Reading an antibody interface on a TPM domain, substitution by substitution

The target, a TPM domain-containing protein from Gammaproteobacteria: MANRYLCNLFTTRWSLTRHFGTKVLRAIELAVRDSEQQHSGELRFAIEASLDFPALLRGTTARDRAIEAFSQLRTWDTEANNGVLIYLLLSEHDIEIVADRGYTGKVTHAEWQDVCRHMKDQYSAGHFEAGSLEGIELVTQLIRRHFPRSSDDVNELPDKPVIL

The starting antibody Fv: VH: QVQLVQSGAEVKKPGSSVKVSCKASGYSFNLYYMHWVRQAPGQGLEWIGYIFPGEGITEYNQNFKDKATITADESTNTAYMELSSLRSEDTAFYFCARTPLSLRYWGQGTTVTVSS VL: DIQLTQSPSSLSASVGDRVTMSCKSSQSVLKPLIGKNYLAWYQQKPGKAPKLLIYWASNLQSGVPSRFSGSGSGTDFTLTISSLQPEDIATYYCHQYYKGSTFGGGTKLEIK

Here is the predicted structure of the unmutated complex.
């Protein structure tokens, strides 16, 4: 029986750097940068090793934490409300995608969930780089479907994944 | 649990057309590219083209631009490939295959035989 | 129009041998910025659909035995089987997915 307290207790910042070392984080950054050249939205990528004990006591879910991270990273700060956050909680093997209001009625919940499931399956197989880059590609296709980049767009956005 | 189930074998006369189906399940149909690949008996794999069902965007191998038409029905999660003006050299196995990036999931293949 | 040339067209080896086969592309399949070679290797047994072995030129697909490896960059690529097993009898195809989609002509592998 997997227990939230045990999963989060035994997942450390060291566990995170083991799977998401410098090479993988650089690959994610470059994939986000490549994505940003294809659309007018914003894409952010955040990774958290585990929840702290106070959060567990409050019953904080990975979804709750992802929403908080979306706000903390100012992913809402776009003119078209088209920011998207990919959030990973390694301790619980949980991937959450938080998309701003610009996607309401345009991208279904099931589509976002399929991206998460694909990434989770790859991570469960030990493919952290491939899972991340494939997830970014799938999200990019969804962003581009609704917010394509015009030839006149110039946009300098933070591309680095954030370790929380 | 991704499954791609193709329609059954077809025997056709030269000059006719055939429409092969590929029914997808276990994922969000509109999220992924669907490719079609042919393999003549004893020969290698030959890419025909793809469709991105969510946008209806297609791309074709130049050799198939006037031969193949790839479509999708989002309501039934089914991709189709129609071959027109069939000739004996169109006798082959036809596969559908799904991305991301590389071709990760494959249908079982559909035999199309063109003979008089 | 990226073309892939595989060599040899057929290959015969004994169980336990180290086997190599080549795939050459007419243009680089290295995607700038990301720095990945958009090249895959597939195994196909008679009457079956192809099976993905290697993606990004050198990354082993889940469930594929570790005796398979891929190497190379840009235009020249190699698939290696470190110790040939009887179940490795198949035809092997390289595939580029950088611009359009192209398969190599295949290398048929047989056991002596």
């Amino acid at each position: 029986m997997a227990n939230r307290y045990l999963c989060n207790l035994f997942t450390t910042r060291w566990s995170l750097t083991r799977h998401f070392g410098t090479k993988v984080l650089r690959a994610i950054e470059l994939a986000v940068r490549d994505s940003e050249q294809q659309h007018s939205g914003e894409l952010r990528f955040a990774i958290e090793a585990s929840l702290d004990f106070p959060a567990l006591l409050r019953g904080t879910t990975a979804r709750d934490r992802a929403i908080e991270a979306f706000s903390q990273l100012r992913t809402w700060d776009t003119e078209a409300n088209n920011g998207v956050l990919i959030y990973l909680l390694l301790s619980e093997h949980d991937i959450e995608i938080v998309a701003d209001r610009g996607y309401t009625g345009k991208v279904t919940h099931a589509e976002w969930q399929d991206v998460c499931r694909h990434m989770k399956d790859q991570y469960s197989a030990g493919h952290f780089e491939a899972g991340s880059l494939e997830g970014i590609e799938l999200v990019t296709q969804l962003i581009r479907r609704h917010f394509p980049r015009s030839s006149d767009d110039v946009n300098e956005l933070p591309d680095k994944p954030v370790i929380l | 649990q991704v499954q791609l189930v193709q329609s059954g074998a077809e025997v056709k006369k030269p000059g006719s057309s055939v429409k092969v189906s590929c029914k997808a399940s276990g994922y969000s149909f509109n999220l992924y590219y669907m490719h079609w690949v042919r393999q003549a008996p004893g020969q290698g794999l030959e890419w025909i083209g793809y469709i991105f069902p969510g946008e209806g965007i297609t791309e074709y191998n130049q050799n198939f631009k006037d031969k193949a038409t790839i479509t999708a029905d989002e309501s039934t999660n089914t991709a189709y490939m129609e071959l027109s003006s069939l000739r004996s050299e169109d006798t082959a196995f036809y596969f559908c295959a799904r991305t991301p990036l590389s071709l990760r999931y494959w249908g079982q293949g559909t035999t199309v035989t063109v003979s008089s | 129009d990226i073309q892939l040339t595989q060599s040899p067209s057929s290959l015969s080896a004994s169980v336990g041998d180290r086997v190599t086969m080549s795939c050459k592309s007419s243009q680089s399949v290295l995607k700038p910025l990301i720095g990945k070679n958009y090249l895959a290797w597939y195994q196909q047994k008679p009457g079956k659909a192809p099976k993905l072995l290697i993606y990004w030129a050198s990354n082993l697909q889940s469930g594929v035995p570790s005796r398979f490896s891929g190497s190379g960059s840009g235009t020249d690529f190699t698939l290696t089987i470190s110790s040939l097993q009887p179940e490795d009898i198949a035809t092997y195809y390289c595939h580029q997915y950088y611009k359009g989609s192209t398969f190599g002509g295949g290398t048929k592998l047989e056991i002596k």

The site was mostly helical. The heavy chain (HC) lay across target residues 110–145, including the charged Asp114 and the hydrophobic Leu138. The light chain (LC) reached the helix bearing Asp34 and the stretch from Glu129 to Leu133. Binder residues are always labelled HC or LC below, numbered sequentially along each chain, and unlabelled residues are the target's.

All structures and binding outcomes here were computed, and none was measured. Each design was built on and compared with the best one so far, the incumbent.

Design 1. Following HC Asn30 to Asp and LC Trp56 to Met, the complex showed greatly impaired predicted binding. No reliable pose emerged. The LC tryptophan had rested against Ala130 and Leu133, and a flexible methionine may have replaced its broad ring poorly. The HC aspartate may also have been repelled by nearby Glu111.

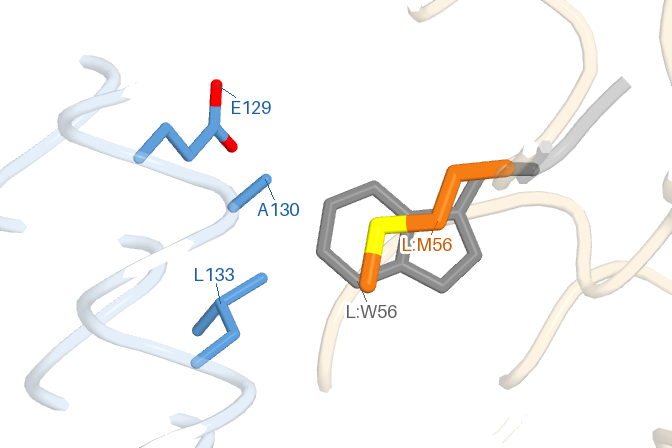
LC Trp56 to Met beside Glu129, Ala130 and Leu133, with the old side chain gray, the new one orange and target residues blue. Each close-up shows one of several predicted models, with close polar atoms joined by dashes; a bond that most other predictions lack is treated as absent in the text.

Design 2. According to the structural model, HC Ser28 to Ile, LC Leu33 to Phe and LC Tyr55 to Phe sharply decreased binding. The HC serine had hydrogen-bonded to Asp114 and the Ala110 backbone. Isoleucine has no hydroxyl and merely leaned on those residues, a plausible cost. LC Phe33 touched less of its helix than leucine had, while LC Phe55 stayed against Ala130.

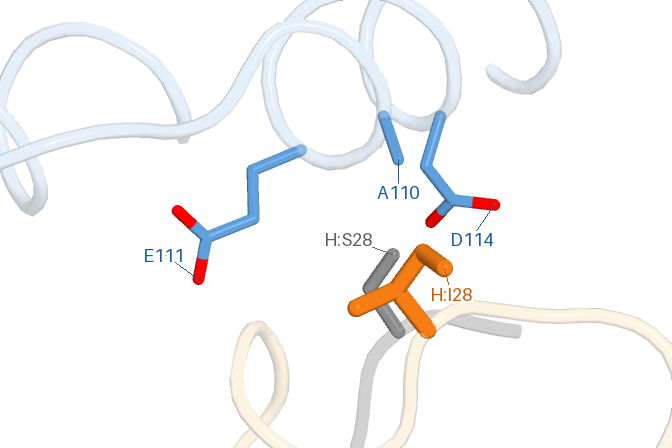
HC Ser28 to Ile, with Ala110, Glu111 and Asp114.

Design 3. For HC Ser28 to Lys, HC Phe52 to Gly and LC Trp56 to Val, the computed call was much worse. The binder could not be placed with confidence. Lysine might seem suited to Glu111 and Asp114, but was perhaps too long to reproduce serine's close hydrogen bonds. The other substitutions removed rings that had covered Gln141, Ala130 and Leu133.

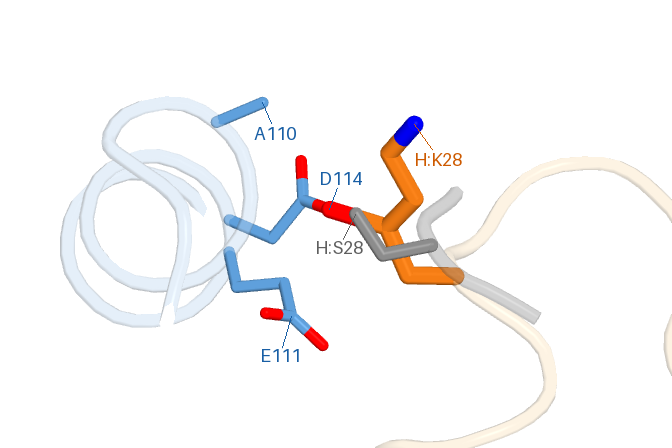
HC Ser28 to Lys, with Ala110, Glu111 and Asp114.

Design 4. LC Lys31 to Asn, LC Tyr55 to His and LC Leu60 to Val were expected to weaken binding severely. The pose was uncertain. Neutral asparagine could not replace the lysine's salt bridge to Asp34, which may have mattered. However, the tyrosine against Ala130 and the leucine grazing His127 changed too.

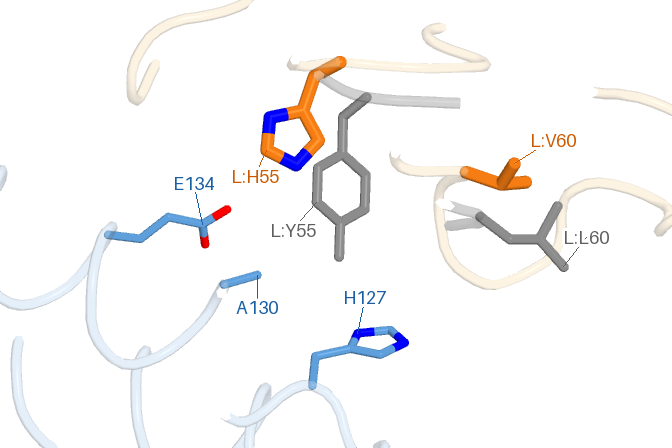
LC Tyr55 to His and LC Leu60 to Val, with His127, Ala130 and Glu134.

Design 5. Following HC Ser28 to Thr, HC Phe52 to Asn and LC Gly35 to Glu, predicted binding improved. Threonine retained a hydroxyl and the hydrogen bonds to Asp114, though not the one to Ala110. LC Glu35 reached Leu30, where glycine had made no lasting contact, while HC Asn52 only brushed Gln141. Elsewhere, HC Glu55 paired with Arg144 and HC Asn30 gained a backbone hydrogen bond to Arg145. The credit could not be divided, and all three substitutions entered the new incumbent.

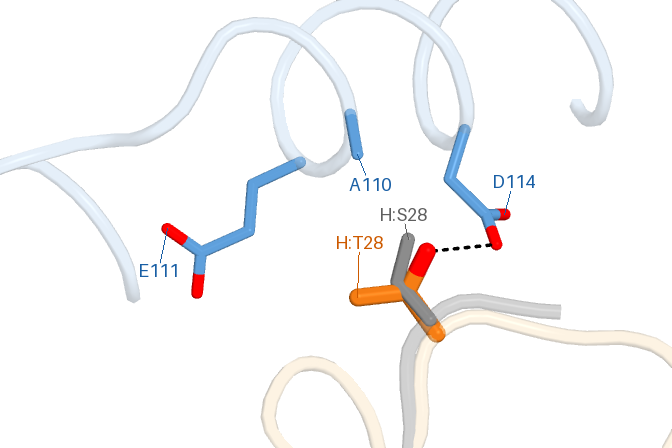
HC Ser28 to Thr, with Ala110, Glu111 and Asp114.

Design 6. In the model, HC Asn30 to Thr and LC Asn59 to Thr increased binding. HC Thr30 added a hydrogen bond to Glu111 and kept the backbone bond to Arg145, while HC Thr28 regained the bond to Ala110. Short hydroxyl side chains seemed to suit this acidic patch. LC residue 59 had no persistent contact before or after, so its role was unclear. This design became the incumbent, despite losing the Arg144 salt bridge.

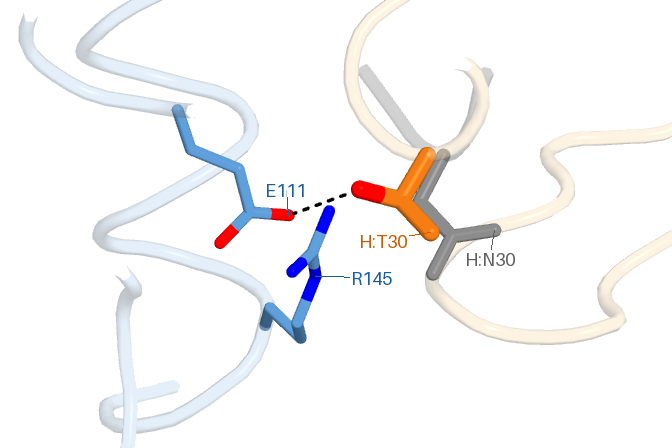
HC Asn30 to Thr, with Glu111 and Arg145.

Design 7. HC Thr30 to Ser, HC Pro100 to Gly and LC Leu33 to Ile drew a far worse prediction. Serine preserved the threonine's hydrogen bonds, and isoleucine extended its contacts to Arg33 and Gln37. Glycine, however, gave up the proline's contact with His118, and the salt bridge from HC Arg104 to Glu134 disappeared. A loosened HC CDR3 loop was one plausible explanation.

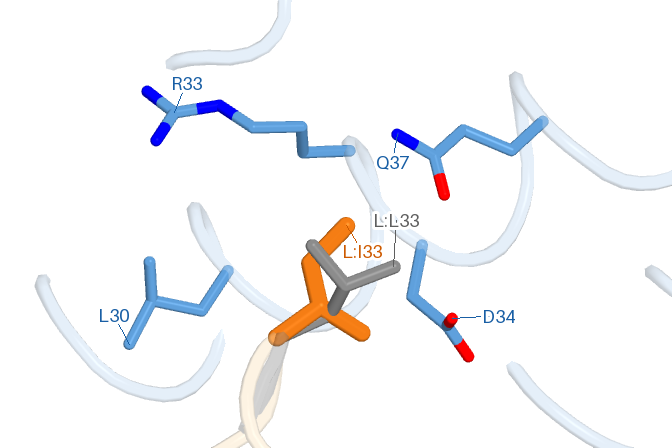
LC Leu33 to Ile, with Leu30, Arg33, Asp34 and Gln37.

Design 8. HC Tyr27 to Lys, HC Thr30 to His and HC Arg104 to His were expected to weaken binding greatly. The lysine put a positive charge near Arg117, which tyrosine had only skimmed, and HC His104 lost the arginine's salt bridge to Glu134. Both changes looked electrostatically unfavorable. HC His30 still bonded to Glu111 but no longer to Arg145, and HC Thr28 lost touch with Ala110.

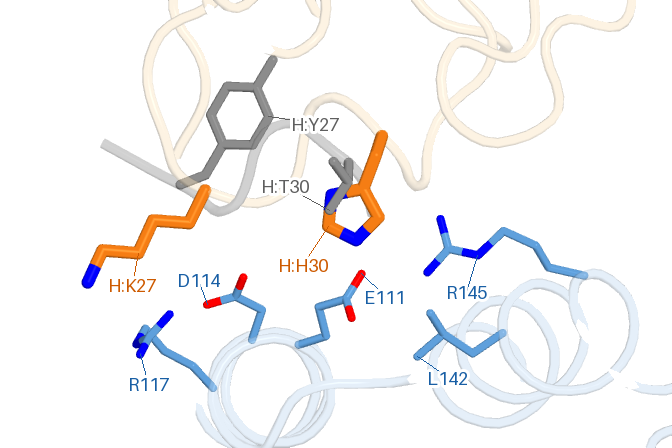
HC Thr30 to His and HC Tyr27 to Lys, with Glu111, Asp114, Arg117, Leu142 and Arg145.

Design 9. Following HC Tyr32 to Ile, LC Leu33 to Arg and LC Tyr55 to Trp, modelled binding was badly impaired. The HC tyrosine had both hydrogen-bonded to Asp114 and covered Leu138, whereas isoleucine touched His118 instead. LC Trp55 lay against His127 and Ala130, without the hydrogen bonds that tyrosine by now made to Gln122 and Glu134. LC Arg33 gained a salt bridge to Asp34 and a hydrogen bond to Gln37, apparently too little to compensate.

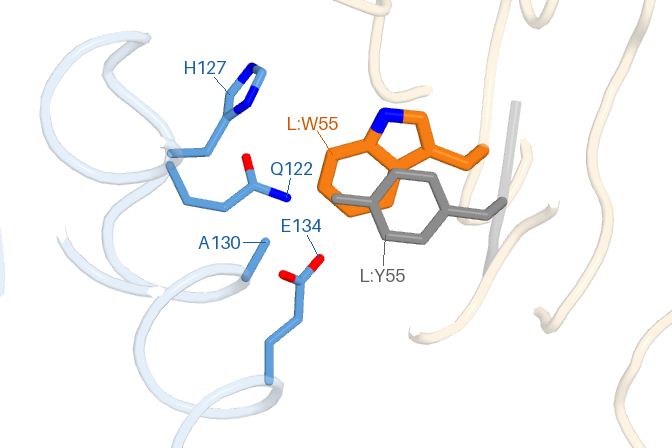
LC Tyr55 to Trp, with Gln122, His127, Ala130 and Glu134.

Design 10. According to the model, HC Glu55 to Gly, HC Pro100 to Asp and LC Trp56 to Asn strongly decreased binding. Glycine nearly lost contact with Arg145, and asparagine left the tryptophan's patch on Ala130 and Leu133 uncovered. HC Asp100 still met His118, but probably brought an unwelcome negative charge near Glu134.

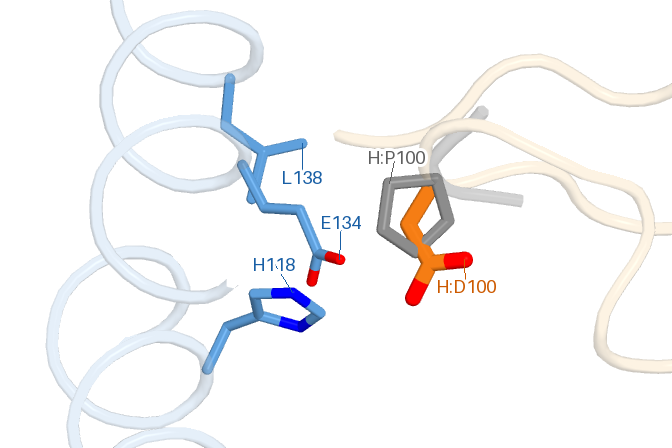
HC Pro100 to Asp, with His118, Glu134 and Leu138.

Design 11. For HC Tyr32 to His, HC Tyr33 to His and HC Pro100 to Asn, the predicted call was much worse. The smaller rings seemed to lack reach: HC His32 stayed on Leu138 but lost the bond to Asp114, and HC His33 scarcely met Gln141. HC Asn100 turned proline's contact with His118 into a hydrogen bond, which did not rescue the design.

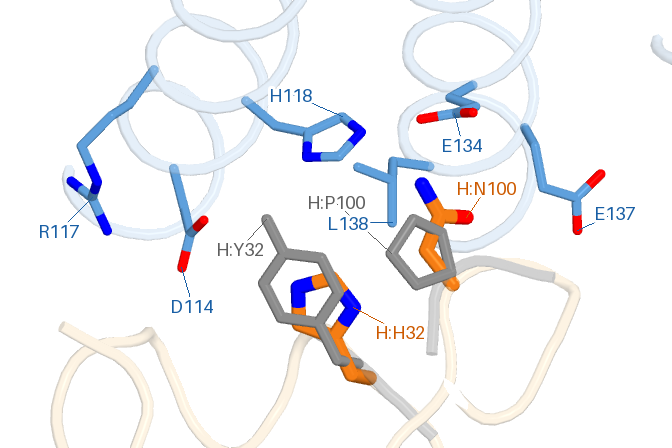
HC Tyr32 to His and HC Pro100 to Asn, with Asp114, Arg117, His118, Glu134, Glu137 and Leu138.

Design 12. HC Pro100 to Lys and LC Ile34 to Thr were predicted to weaken binding considerably. With no dependable pose, the cause stayed open. Lysine replaced a compact, rigid residue against His118 with a long, flexible one, and threonine offered less bulk where isoleucine had met Asp34.

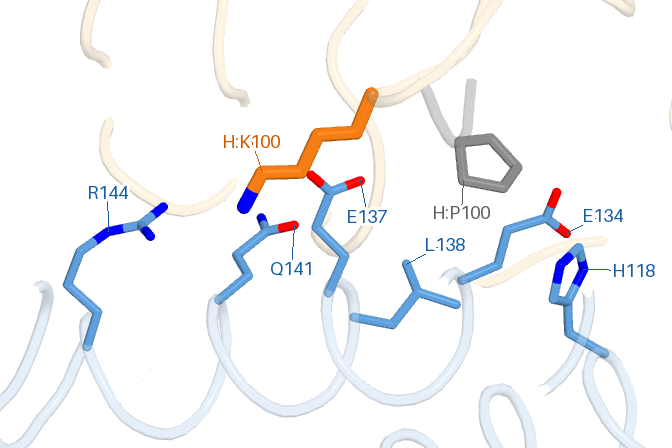
HC Pro100 to Lys, with His118, Glu134, Glu137, Leu138, Gln141 and Arg144.

Design 13. Following HC Asn52 to Asp and LC Tyr55 to Leu, computed binding was essentially unchanged. Aspartate turned a glancing contact with Arg145 into a salt bridge, while leucine surrendered the tyrosine's hydrogen bonds to Gln122 and Glu134. Gain and loss may have cancelled, or neither may have mattered much. The incumbent stayed.

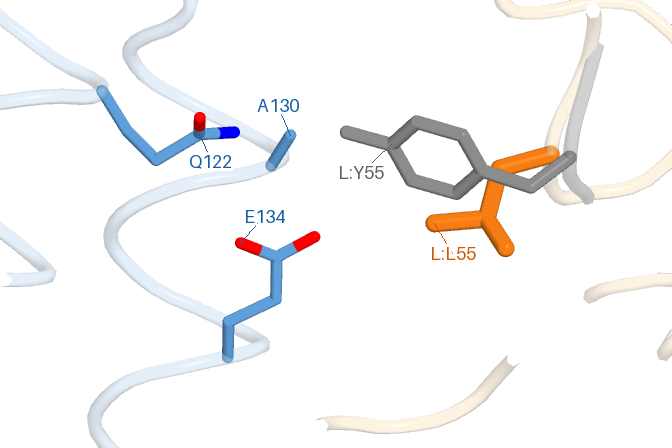
LC Tyr55 to Leu, with Gln122, Ala130 and Glu134.

Design 14. In the model, HC Glu55 to Asp, LC Leu33 to Gln and LC Lys36 to Gln increased binding. LC Gln36 traded a salt bridge with Glu129 for a hydrogen bond and also lay against Leu133, so a neutral amide may have suited this mixed surface. HC Asp55 stayed on Arg145, and LC Gln33 on Asp34, probably a better neighbor for a polar side chain than for leucine. HC Pro100 also gained contact with Glu134 and Leu138, and LC Ile34 with Leu30. The substitutions were carried forward together.

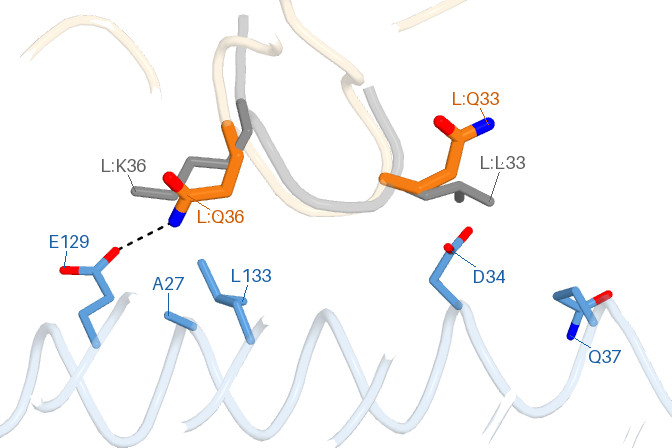
LC Lys36 to Gln and LC Leu33 to Gln, with Ala27, Asp34, Gln37, Glu129 and Leu133.

Design 15. HC Thr30 to Arg, HC Tyr32 to Lys and LC Ile34 to Phe received a far worse prediction. No convincing pose was found. The positive side chains complemented Glu111 and Asp114 in charge, but may not have matched the geometry of the hydroxyls they replaced. Phenylalanine may have crowded the spot where isoleucine met Leu30 and Asp34.

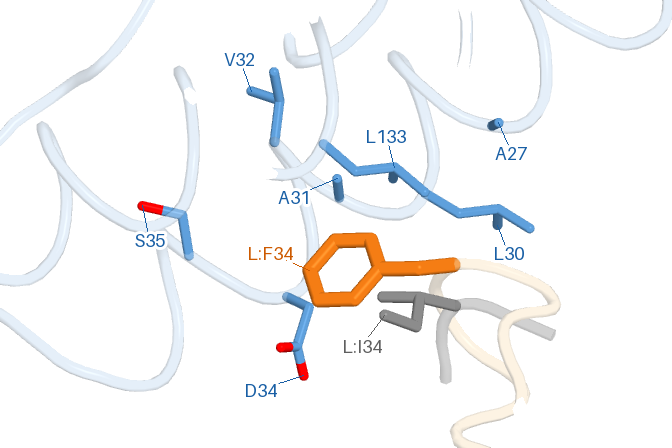
LC Ile34 to Phe, laid onto the incumbent's pose, with Ala27, Leu30, Ala31, Val32, Asp34, Ser35 and Leu133.

Design 14 was the best overall, with a confidently modelled interface and far better predicted binding than the start. It carried HC Thr28, Thr30, Asn52 and Asp55, along with LC Gln33, Glu35, Gln36 and Thr59.

Its sequence: VH: QVQLVQSGAEVKKPGSSVKVSCKASGYTFTLYYMHWVRQAPGQGLEWIGYINPGDGITEYNQNFKDKATITADESTNTAYMELSSLRSEDTAFYFCARTPLSLRYWGQGTTVTVSS VL: DIQLTQSPSSLSASVGDRVTMSCKSSQSVLKPQIEQNYLAWYQQKPGKAPKLLIYWASTLQSGVPSRFSGSGSGTDFTLTISSLQPEDIATYYCHQYYKGSTFGGGTKLEIK

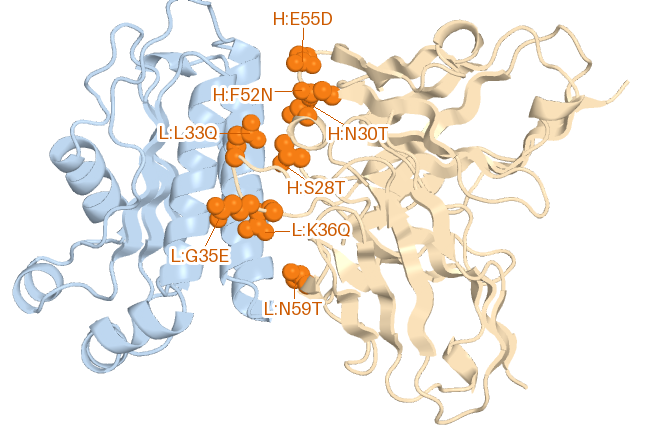
The final complex, with the target pale blue, the binder pale orange and side chains that differ from the start as orange spheres.

So what did this target want? Substitutions always came in groups, so the preferences are inferred. On the heavy chain, the predictions favored hydroxyls facing Glu111 and Asp114, supplied by HC Thr28, Thr30 and Tyr32. Beside them, HC Leu31 covered Val115, Leu138 and Leu142, and HC Tyr33 met Gln141. The best design also had rigid HC Pro100 against His118, positive HC Arg104 paired with Glu134 and acidic HC Asp55 beside Arg145.

On the light chain, the predictions favored complementary charges at the Asp34 helix, with LC Lys31 on Asp34 and LC Glu35 on Arg26, plus aliphatic LC Ile34 on Leu30. They also favored glutamines at LC 33 and 36 and the broad ring of LC Trp56 over Ala130 and Leu133. LC 55 and HC 52 appeared more negotiable.

The predictions argued against long basic side chains in place of the HC hydroxyls, and against more positive charge near Arg117. Every design that replaced HC Tyr32, HC Pro100, LC Ile34 or LC Trp56 was predicted to bind far worse, even when it gained a hydrogen bond or salt bridge.